Design review of a minibinder against a fungal GXWXG protein

Target, a GXWXG protein from Fungi: MIAPEKKFFDLTRVTGHIPEKDVETIFDKLKPVSPSFMIGEWTGGDFDTGHIGHKYLTDMRWAGKAFRSLDDGDPILIYNDKGQRVWNKDWGHASLREMVFRNVTSTSMIYDEKPIFDHFRFITDDMVAGAMESPKMFGTESTYYFYLTRLK

Starting binder: LLKEIMELSKKNPVEVTFSELVEVIRELREVPGINFYIDQIDGEEFKYFFLRDKETHEVLVRLSVKRLN

Folding the sequences together gives this model.
Amino acid sequence: MIAPEKKFFDLTRVTGHIPEKDVETIFDKLKPVSPSFMIGEWTGGDFDTGHIGHKYLTDMRWAGKAFRSLDDGDPILIYNDKGQRVWNKDWGHASLREMVFRNVTSTSMIYDEKPIFDHFRFITDDMVAGAMESPKMFGTESTYYFYLTRLK
Amino acid sequence: LLKEIMELSKKNPVEVTFSELVEVIRELREVPGINFYIDQIDGEEFKYFFLRDKETHEVLVRLSVKRLN
């Protein structure tokens, strides 16, 4: 039996469409992470499951997230015209808290001023899986899946 | 908003919007001496959010958010 963390890691290497349910099934089996695990700078990517968030990430030139402390984080960094990672102030800041999501206590990111939760799970010491909830903002309870890779 | 909701939610969850939930979480984060976690429970019509003291597990705030159909 291949571990869920290995399966999710392998999904990050797939190009093209992946059914949302296939990502969800693996995500729900991943181990938790602590809030302190999330401190640092992260790049990442997503999956093409048909969720509108995929287009938003591509269009904004999303560059990752940065967490300096539990209550001091930048949920959206973007690449500027010089290829530099810069904070996108339009999305404000965010905090990290332990949260029970789908019966697993892990770490979630909570936007300061947007109705959005990002739920994190373990992949490797340098990678986490992400699930974004924002039913009000996108008009759907479907989940947007992404991953973060620690920037060294 | 937090102080009013804490009083109203002593027995039963108070229904809020997702935006109001985020605002309550932000306000609770700013209370000195409180360390909390969020206990999310899915219901059929509502998602429930119990903001619990991390040390005692006491429920500080009880909230519900109506689900999309």
């Amino acid at each position: 039996m291949i571990a869920p963390e290995k399966k999710f890691f392998d999904l990050t290497r797939v190009t093209g469409h992946i059914p949302e349910k296939d990502v969800e099934t693996i995500f729900d089996k991943l181990k938790p992470v602590s809030p302190s695990f999330m401190i640092g700078e992260w790049t990442g990517g997503d999956f093409d499951t048909g969720h509108i968030g995929h287009k938003y990430l591509t269009d904004m030139r999303w560059a990752g997230k940065a967490f300096r402390s539990l209550d001091d984080g930048d949920p959206i960094l973007i690449y500027n015209d010089k290829g530099q990672r810069v904070w996108n102030k339009d999305w404000g800041h965010a905090s990290l808290r332990e949260m029970v999501f789908r019966n697993v206590t892990s770490t979630s990111m909570i936007y300061d001023e947007k109705p959005i939760f990002d739920h994190f799970r373990f992949i490797t010491d340098d990678m986490v899986a992400g699930a974004m909830e924002s039913p009000k903002m996108f008009g759907t309870e479907s989940t947007y899946y992404f991953y973060l890779t620690r920037l060294k | 908003l937090l102080k009013e909701i804490m009083e109203l939610s002593k027995k039963n969850p108070v229904e809020v919007t997702f935006s109001e939930l985020v605002e309550v979480i932000r306000e609770l984060r700013e209370v000195p001496g409180i360390n909390f976690y969020i206990d999310q429970i899915d219901g059929e019509e509502f998602k429930y959010f119990f903001l619990r003291d991390k040390e005692t597990h006491e429920v500080l705030v009880r909230l519900s958010v109506k689900r999309l159909n």

All structures and binding outcomes described here are computed predictions, not measurements.

Round 1. The first replacement is R29I, in the binder's second helix. R29 lies against target D71, S95 and R97, with a hydrogen bond to S95 and a salt bridge to D112. The variant comes out far behind in the prediction, and the starting design remains the template. I29 finds no lasting partner, and the binder docks differently. This polar patch probably needs a reach and charge that isoleucine lacks.

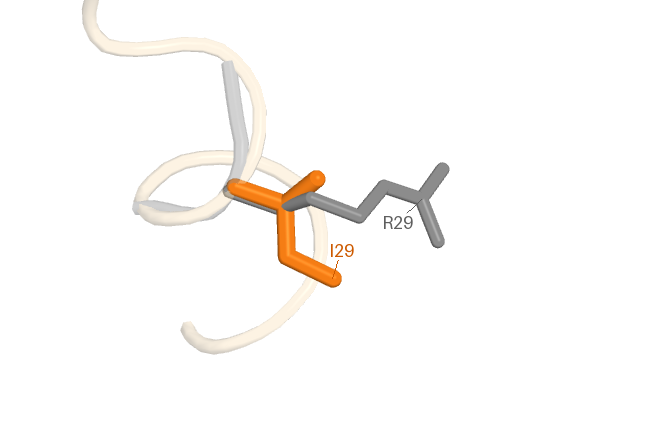
R29I, with the old binder overlaid on the new pose and no target residue near enough to draw; close-ups show old side chains in gray, new ones in orange and target residues in blue. Throughout, dashed lines are the polar contacts of just the one model drawn; the text goes by what most predictions agree on, which may be fewer bonds.

Round 2. Q40Y changes a residue in the binder's first strand that only grazes target M99, V100, F101, H119 and E133. It is expected to enhance affinity and becomes the template. Y40 settles against M99, F101, H119 and E133, hydrogen-bonds to E133 and pairs its backbone with V100. Binder K47 also gains a salt bridge to target E141. The ring likely fills space that glutamine leaves open, while its hydroxyl suits the acidic edge.

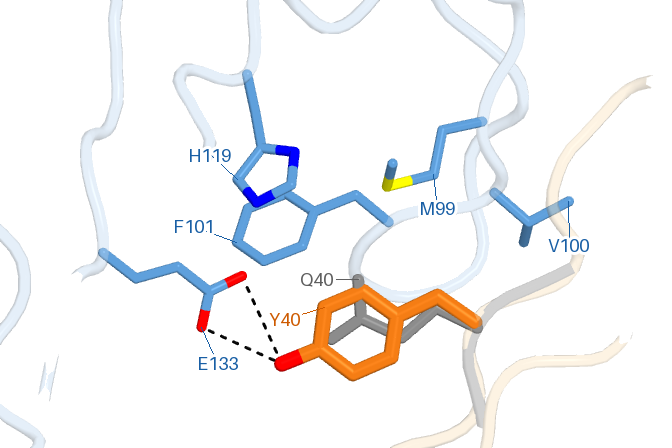
Q40Y beside target M99, V100, F101, H119 and E133.

Round 3. In F49M+L68I, binder F49 in the second strand starts against target F117. L68, in the binder's tail, covers target P135, G139, T140 and E141 and makes a backbone hydrogen bond to E141. The pair falls far behind the template in the prediction. M49 touches target M99 instead, while I68 keeps all of leucine's partners. Losing the aromatic pairing with F117 is a plausible cost, but neither replacement is tested alone.

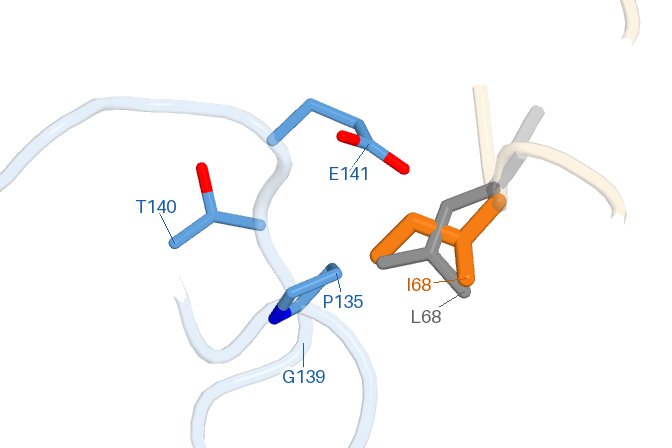
L68I with target P135, G139, T140 and E141.

Round 4. I25Y+K47H alters a helix residue resting on target I110 and F117 and a second-strand lysine that forms salt bridges with target E133 and E141. A large reduction in affinity is expected. Y25 keeps I110 but leaves F117 for R97 and a hydrogen bond to S95, and H47 holds no target contact. Binder F36 loses target R97, and binder Y40 loses H119 and its backbone bond to V100. Both the added bulk and the missing charge may contribute.

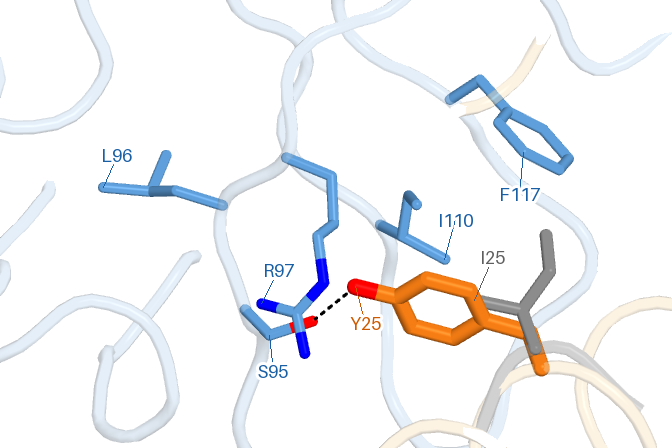
I25Y among target S95, L96, R97, I110 and F117.

Round 5. R67T replaces a tail arginine that lies along target E141 and forms a salt bridge with it. This design comes out behind in the prediction. T67 merely brushes target K136, and the binder moves: its F18 leaves target P135 for I110, E113 and K114, while its L21 and I25 lose F117 and I110, respectively. In this template, the salt bridge may help hold the helix in position.

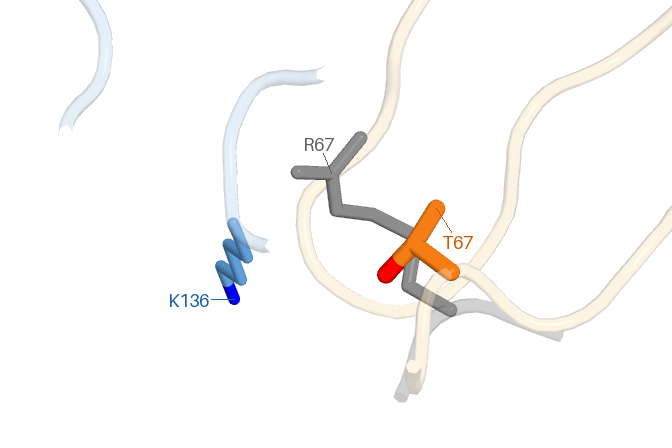
R67T near target K136, with the old binder overlaid on the new pose.

Round 6. R29Q+Y37M changes the arginine that engages target D71, S95, R97 and D112, along with a first-strand tyrosine lying against target E98. The combination is expected to reduce affinity sharply. Q29 retains the S95 hydrogen bond and R97 contact but loses D71 and D112, while M37 still touches E98. Together with round 1, this suggests that position 29 needs its positive charge, although Y37M may share the cost.

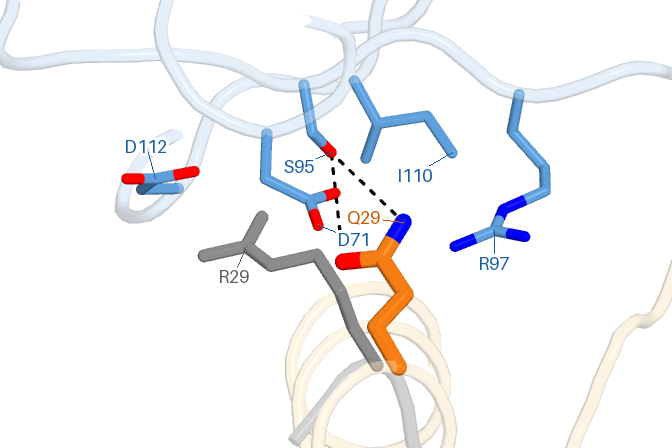
R29Q with target D71, S95, R97, I110 and D112.

Round 7. K47S, on its own, replaces the lysine that bridges target E133 and E141. The prediction puts it far behind the template. S47 makes no persistent contact, and the helix slides much as in round 5, with binder F18, L21 and I25 losing target P135, F117 and I110, respectively. A long, positive side chain between the two glutamates appears to anchor the whole binder.

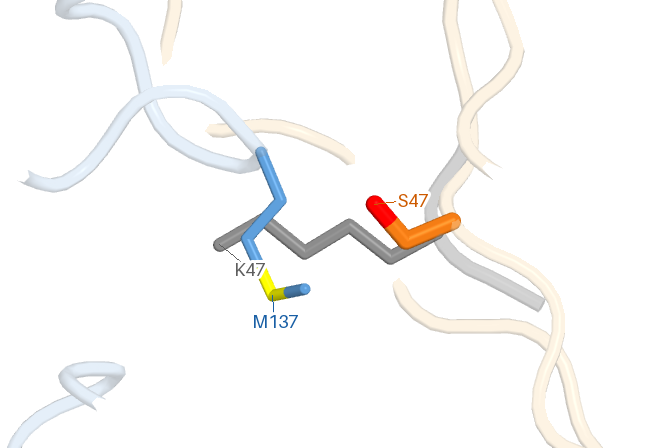
K47S near target M137, with the old binder overlaid on the new pose.

Round 8. K47I+K54R+R67Q changes three salt-bridging binder residues: K47 pairs with target E133 and E141, loop residue K54 with E98, and R67 with E141. Affinity is expected to drop. R54 preserves its bridge, but I47 has no stable partner, Q67 moves to target K136, and the helix slips again. Removing both positive charges near E141 is the likely cause. The contacts do not explain why the setback is smaller than with K47S alone.

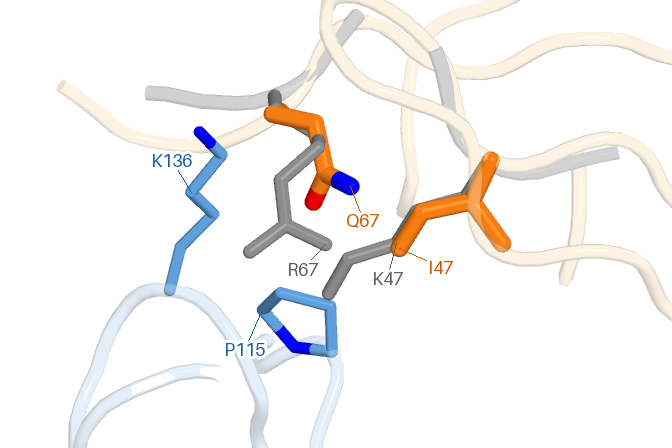
K47I+R67Q near target P115 and K136, with the old binder overlaid on the new pose.

Round 9. L68T replaces the tail leucine that covers target P135, G139, T140 and E141. It comes out behind in the prediction, so the round 2 design stays the template. T68 keeps the backbone bond to E141, adds another hydrogen bond there and touches target K136. However, it gives up P135, G139 and T140, and binder R67 loses its salt bridge. The extra bond apparently cannot make up for leucine's broader coverage.

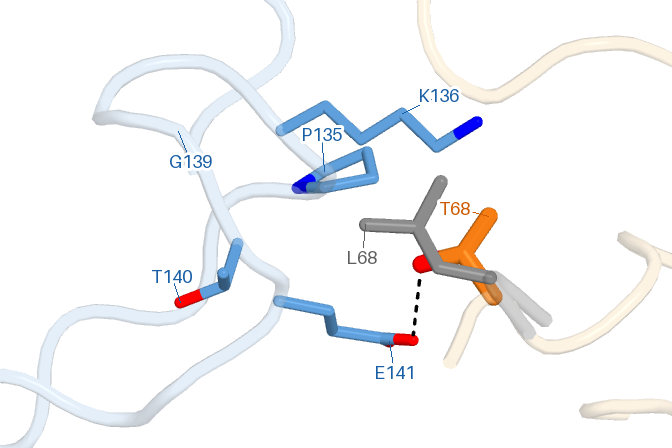
L68T with target P135, K136, G139, T140 and E141.

Round 10. In F18W+P32A+Y40R, helix residue F18 starts against target P115, F117 and P135, and loop residue P32 has no regular target contact. Y40 meets target M99, V100, F101, H119 and E133. The set comes out ahead in the prediction, and all three replacements enter the template. W18 spans target F117, E133, P135 and K136, while A32 stays off the target. R40 gives up most of tyrosine's contacts, including the backbone bond, but touches V100 and forms a salt bridge with E133. Elsewhere, binder V22 reaches target F117, R29 gains a bridge to D71, and G33 makes a backbone bond to R97, while binder K54 and R67 lose their bridges. The larger ring and the added charge are both plausible contributors, but their effects cannot be separated.

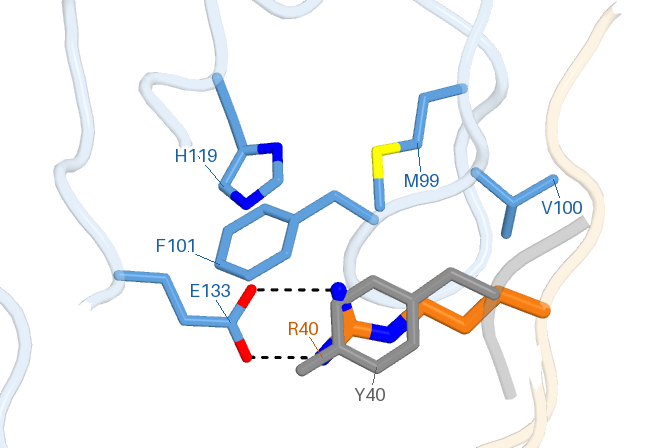
Y40R beside target M99, V100, F101, H119 and E133.

Round 11. L21V+V22P changes two helix residues that both touch target F117. It is expected to reduce affinity relative to the new template. V21 keeps F117, whereas P22 meets target P115. Binder I25 loses F117, W18 loses E133, and K47 loses its bridge to E141. Proline lacks the amide hydrogen a helix uses and valine favors helices less than leucine, so a disturbed helix is a reasonable inference.

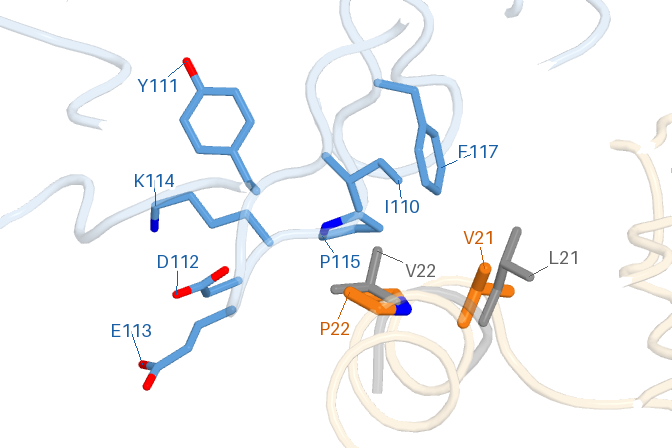
L21V+V22P facing the target stretch from I110 to P115, along with F117.

Round 12. R26K+R40Q+L68I involves helix residue R26, hydrogen-bonded to the backbone of target D112; R40, which meets target V100 and E133; and L68, on the target's P135 to E141 segment. In the prediction, the result trails the template by a wide margin. K26 trades its bond for a salt bridge to target E113. Q40 touches M99 and hydrogen-bonds to E133 and the V100 backbone, but cannot form a salt bridge. I68 covers less of the target, and binder K47 loses E141 as R67 regains it. Several losses may add up here.

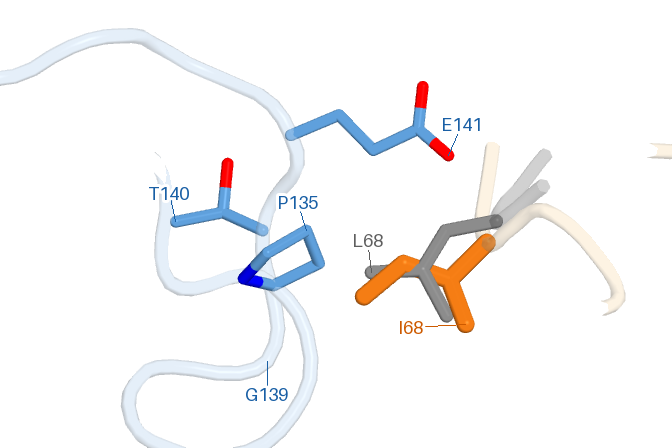
L68I alongside target P135, G139, T140 and E141.

Round 13. F36E+K47E+R67K changes first-strand F36, which rests on target R97; K47, paired with target E133 and E141; and R67, now only skimming E141. The variant is expected to reduce affinity greatly. E36 forms a salt bridge with R97, but E47 and K67 have no consistent partners. The binder shifts, taking its W18 away from target E133, P135 and K136 toward I110, Y111 and E113. Repulsion between E47 and the two target glutamates is the likeliest reason, given round 7.

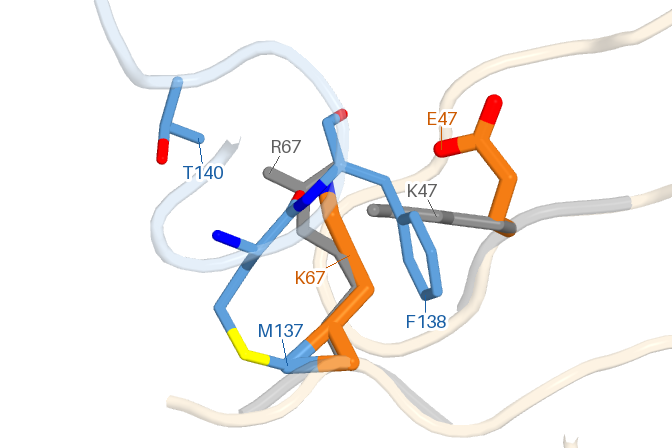
K47E+R67K near target M137, F138 and T140, with the old binder overlaid on the new pose.

Round 14. R40S+F49M replaces the arginine at target V100 and E133 and the phenylalanine that, in this template, lies against target M99. The pair comes out well behind in the prediction. S40 and M49 only graze V100 and M99, respectively, and binder K47 loses its bridge to E141. The smaller side chains probably leave this face underfilled and short of a positive charge, though neither can be blamed individually.

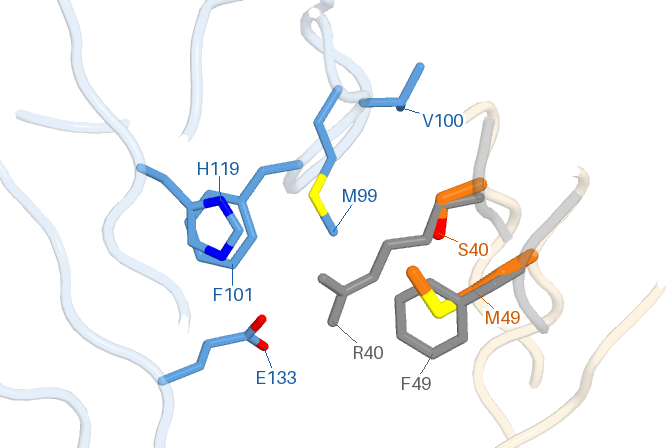
R40S+F49M with target M99, V100, F101, H119 and E133.

Round 15. In I25W+R29Y+F36Y, binder I25 starts on target I110 and F117, and F36 on R97. R29 bridges target D71 and D112 and hydrogen-bonds to S95, while sitting close to the like charge of R97. A steep fall in affinity is expected. W25 keeps both partners, but Y29 retains only R97, which Y36 now scarcely reaches. The lost polar network at position 29 fits the earlier rounds, and crowding by the larger rings may add to it.

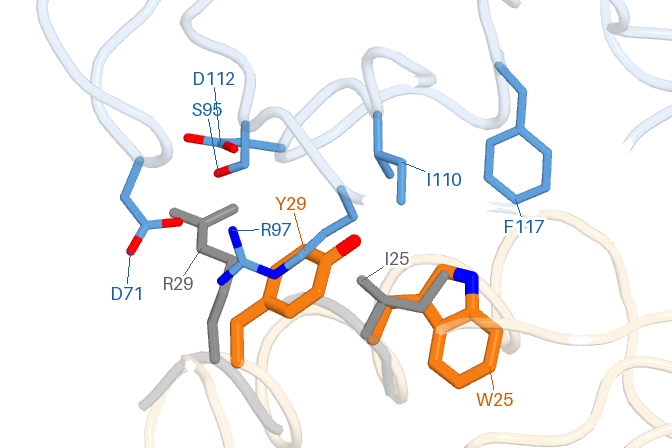
I25W+R29Y among target D71, S95, R97, I110, D112 and F117.

Round 16. F50Y+H57D changes a second-strand residue and a loop residue of the binder, neither in sustained contact with the target. The pair is expected to enhance affinity and becomes the template. Y50 and D57 also stay off the target. Binder K54 recovers its salt bridge to target E98, while the V22 contact with F117, the R29 bridge to D71 and the G33 bond to R97 lapse. These contacts do not explain the gain, which may come indirectly through the binder's own fold.

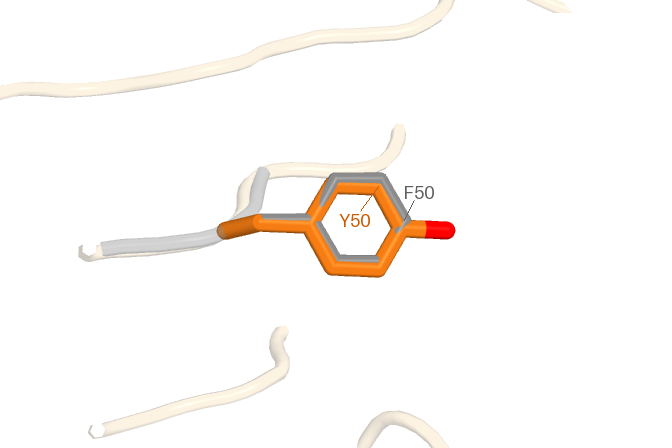
F50Y, with no target residue near enough to draw.

The best design is that of round 16, which carries F18W+P32A+Q40R+F50Y+H57D relative to the start. It comes out far ahead of the starting binder in the prediction, with a confidently modelled interface.

Final binder: LLKEIMELSKKNPVEVTWSELVEVIRELREVAGINFYIDRIDGEEFKYFYLRDKETDEVLVRLSVKRLN

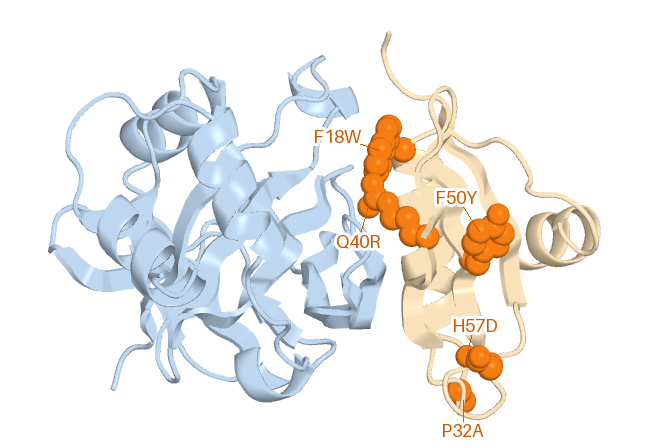
The whole final complex, with the target in pale blue, the binder in pale orange and side chains that differ from the start as orange spheres.

Against this target, the predictions favor a hydrophobic center flanked by long, positive side chains. The clearest needs are binder R29, reaching target D71, S95 and D112, and binder K47, between target E133 and E141. Every variant that changes either is predicted to bind more weakly, including a single replacement at each. Binder position 40 seems to suit a large residue that can bond to target E133: tyrosine improves on glutamine, and arginine belongs to a later favored combination.

In the center, binder W18, L21, I25 and F49 gather around target F117, with I25 also covering I110 and W18 extending to P135. Binder I38 pairs its backbone with target E98 and V100, flanked by F36 on R97 and Y37 on E98. At the edges, binder R26 bonds to the backbone of target D112, K54 pairs with E98, and leucine is favored at position 68 to cover P135 and G139 to E141.

The predictions argue most firmly against removing the positive charge at binder 29 or 47, and also against threonine at 68. Threonine at 67 is disfavored where arginine bridges target E141, though the final design does without that bridge. Aromatics at 25, proline at 22, serine at 40, methionine at 49 and isoleucine at 68 appear only in disfavored combinations, so the evidence against each is weaker.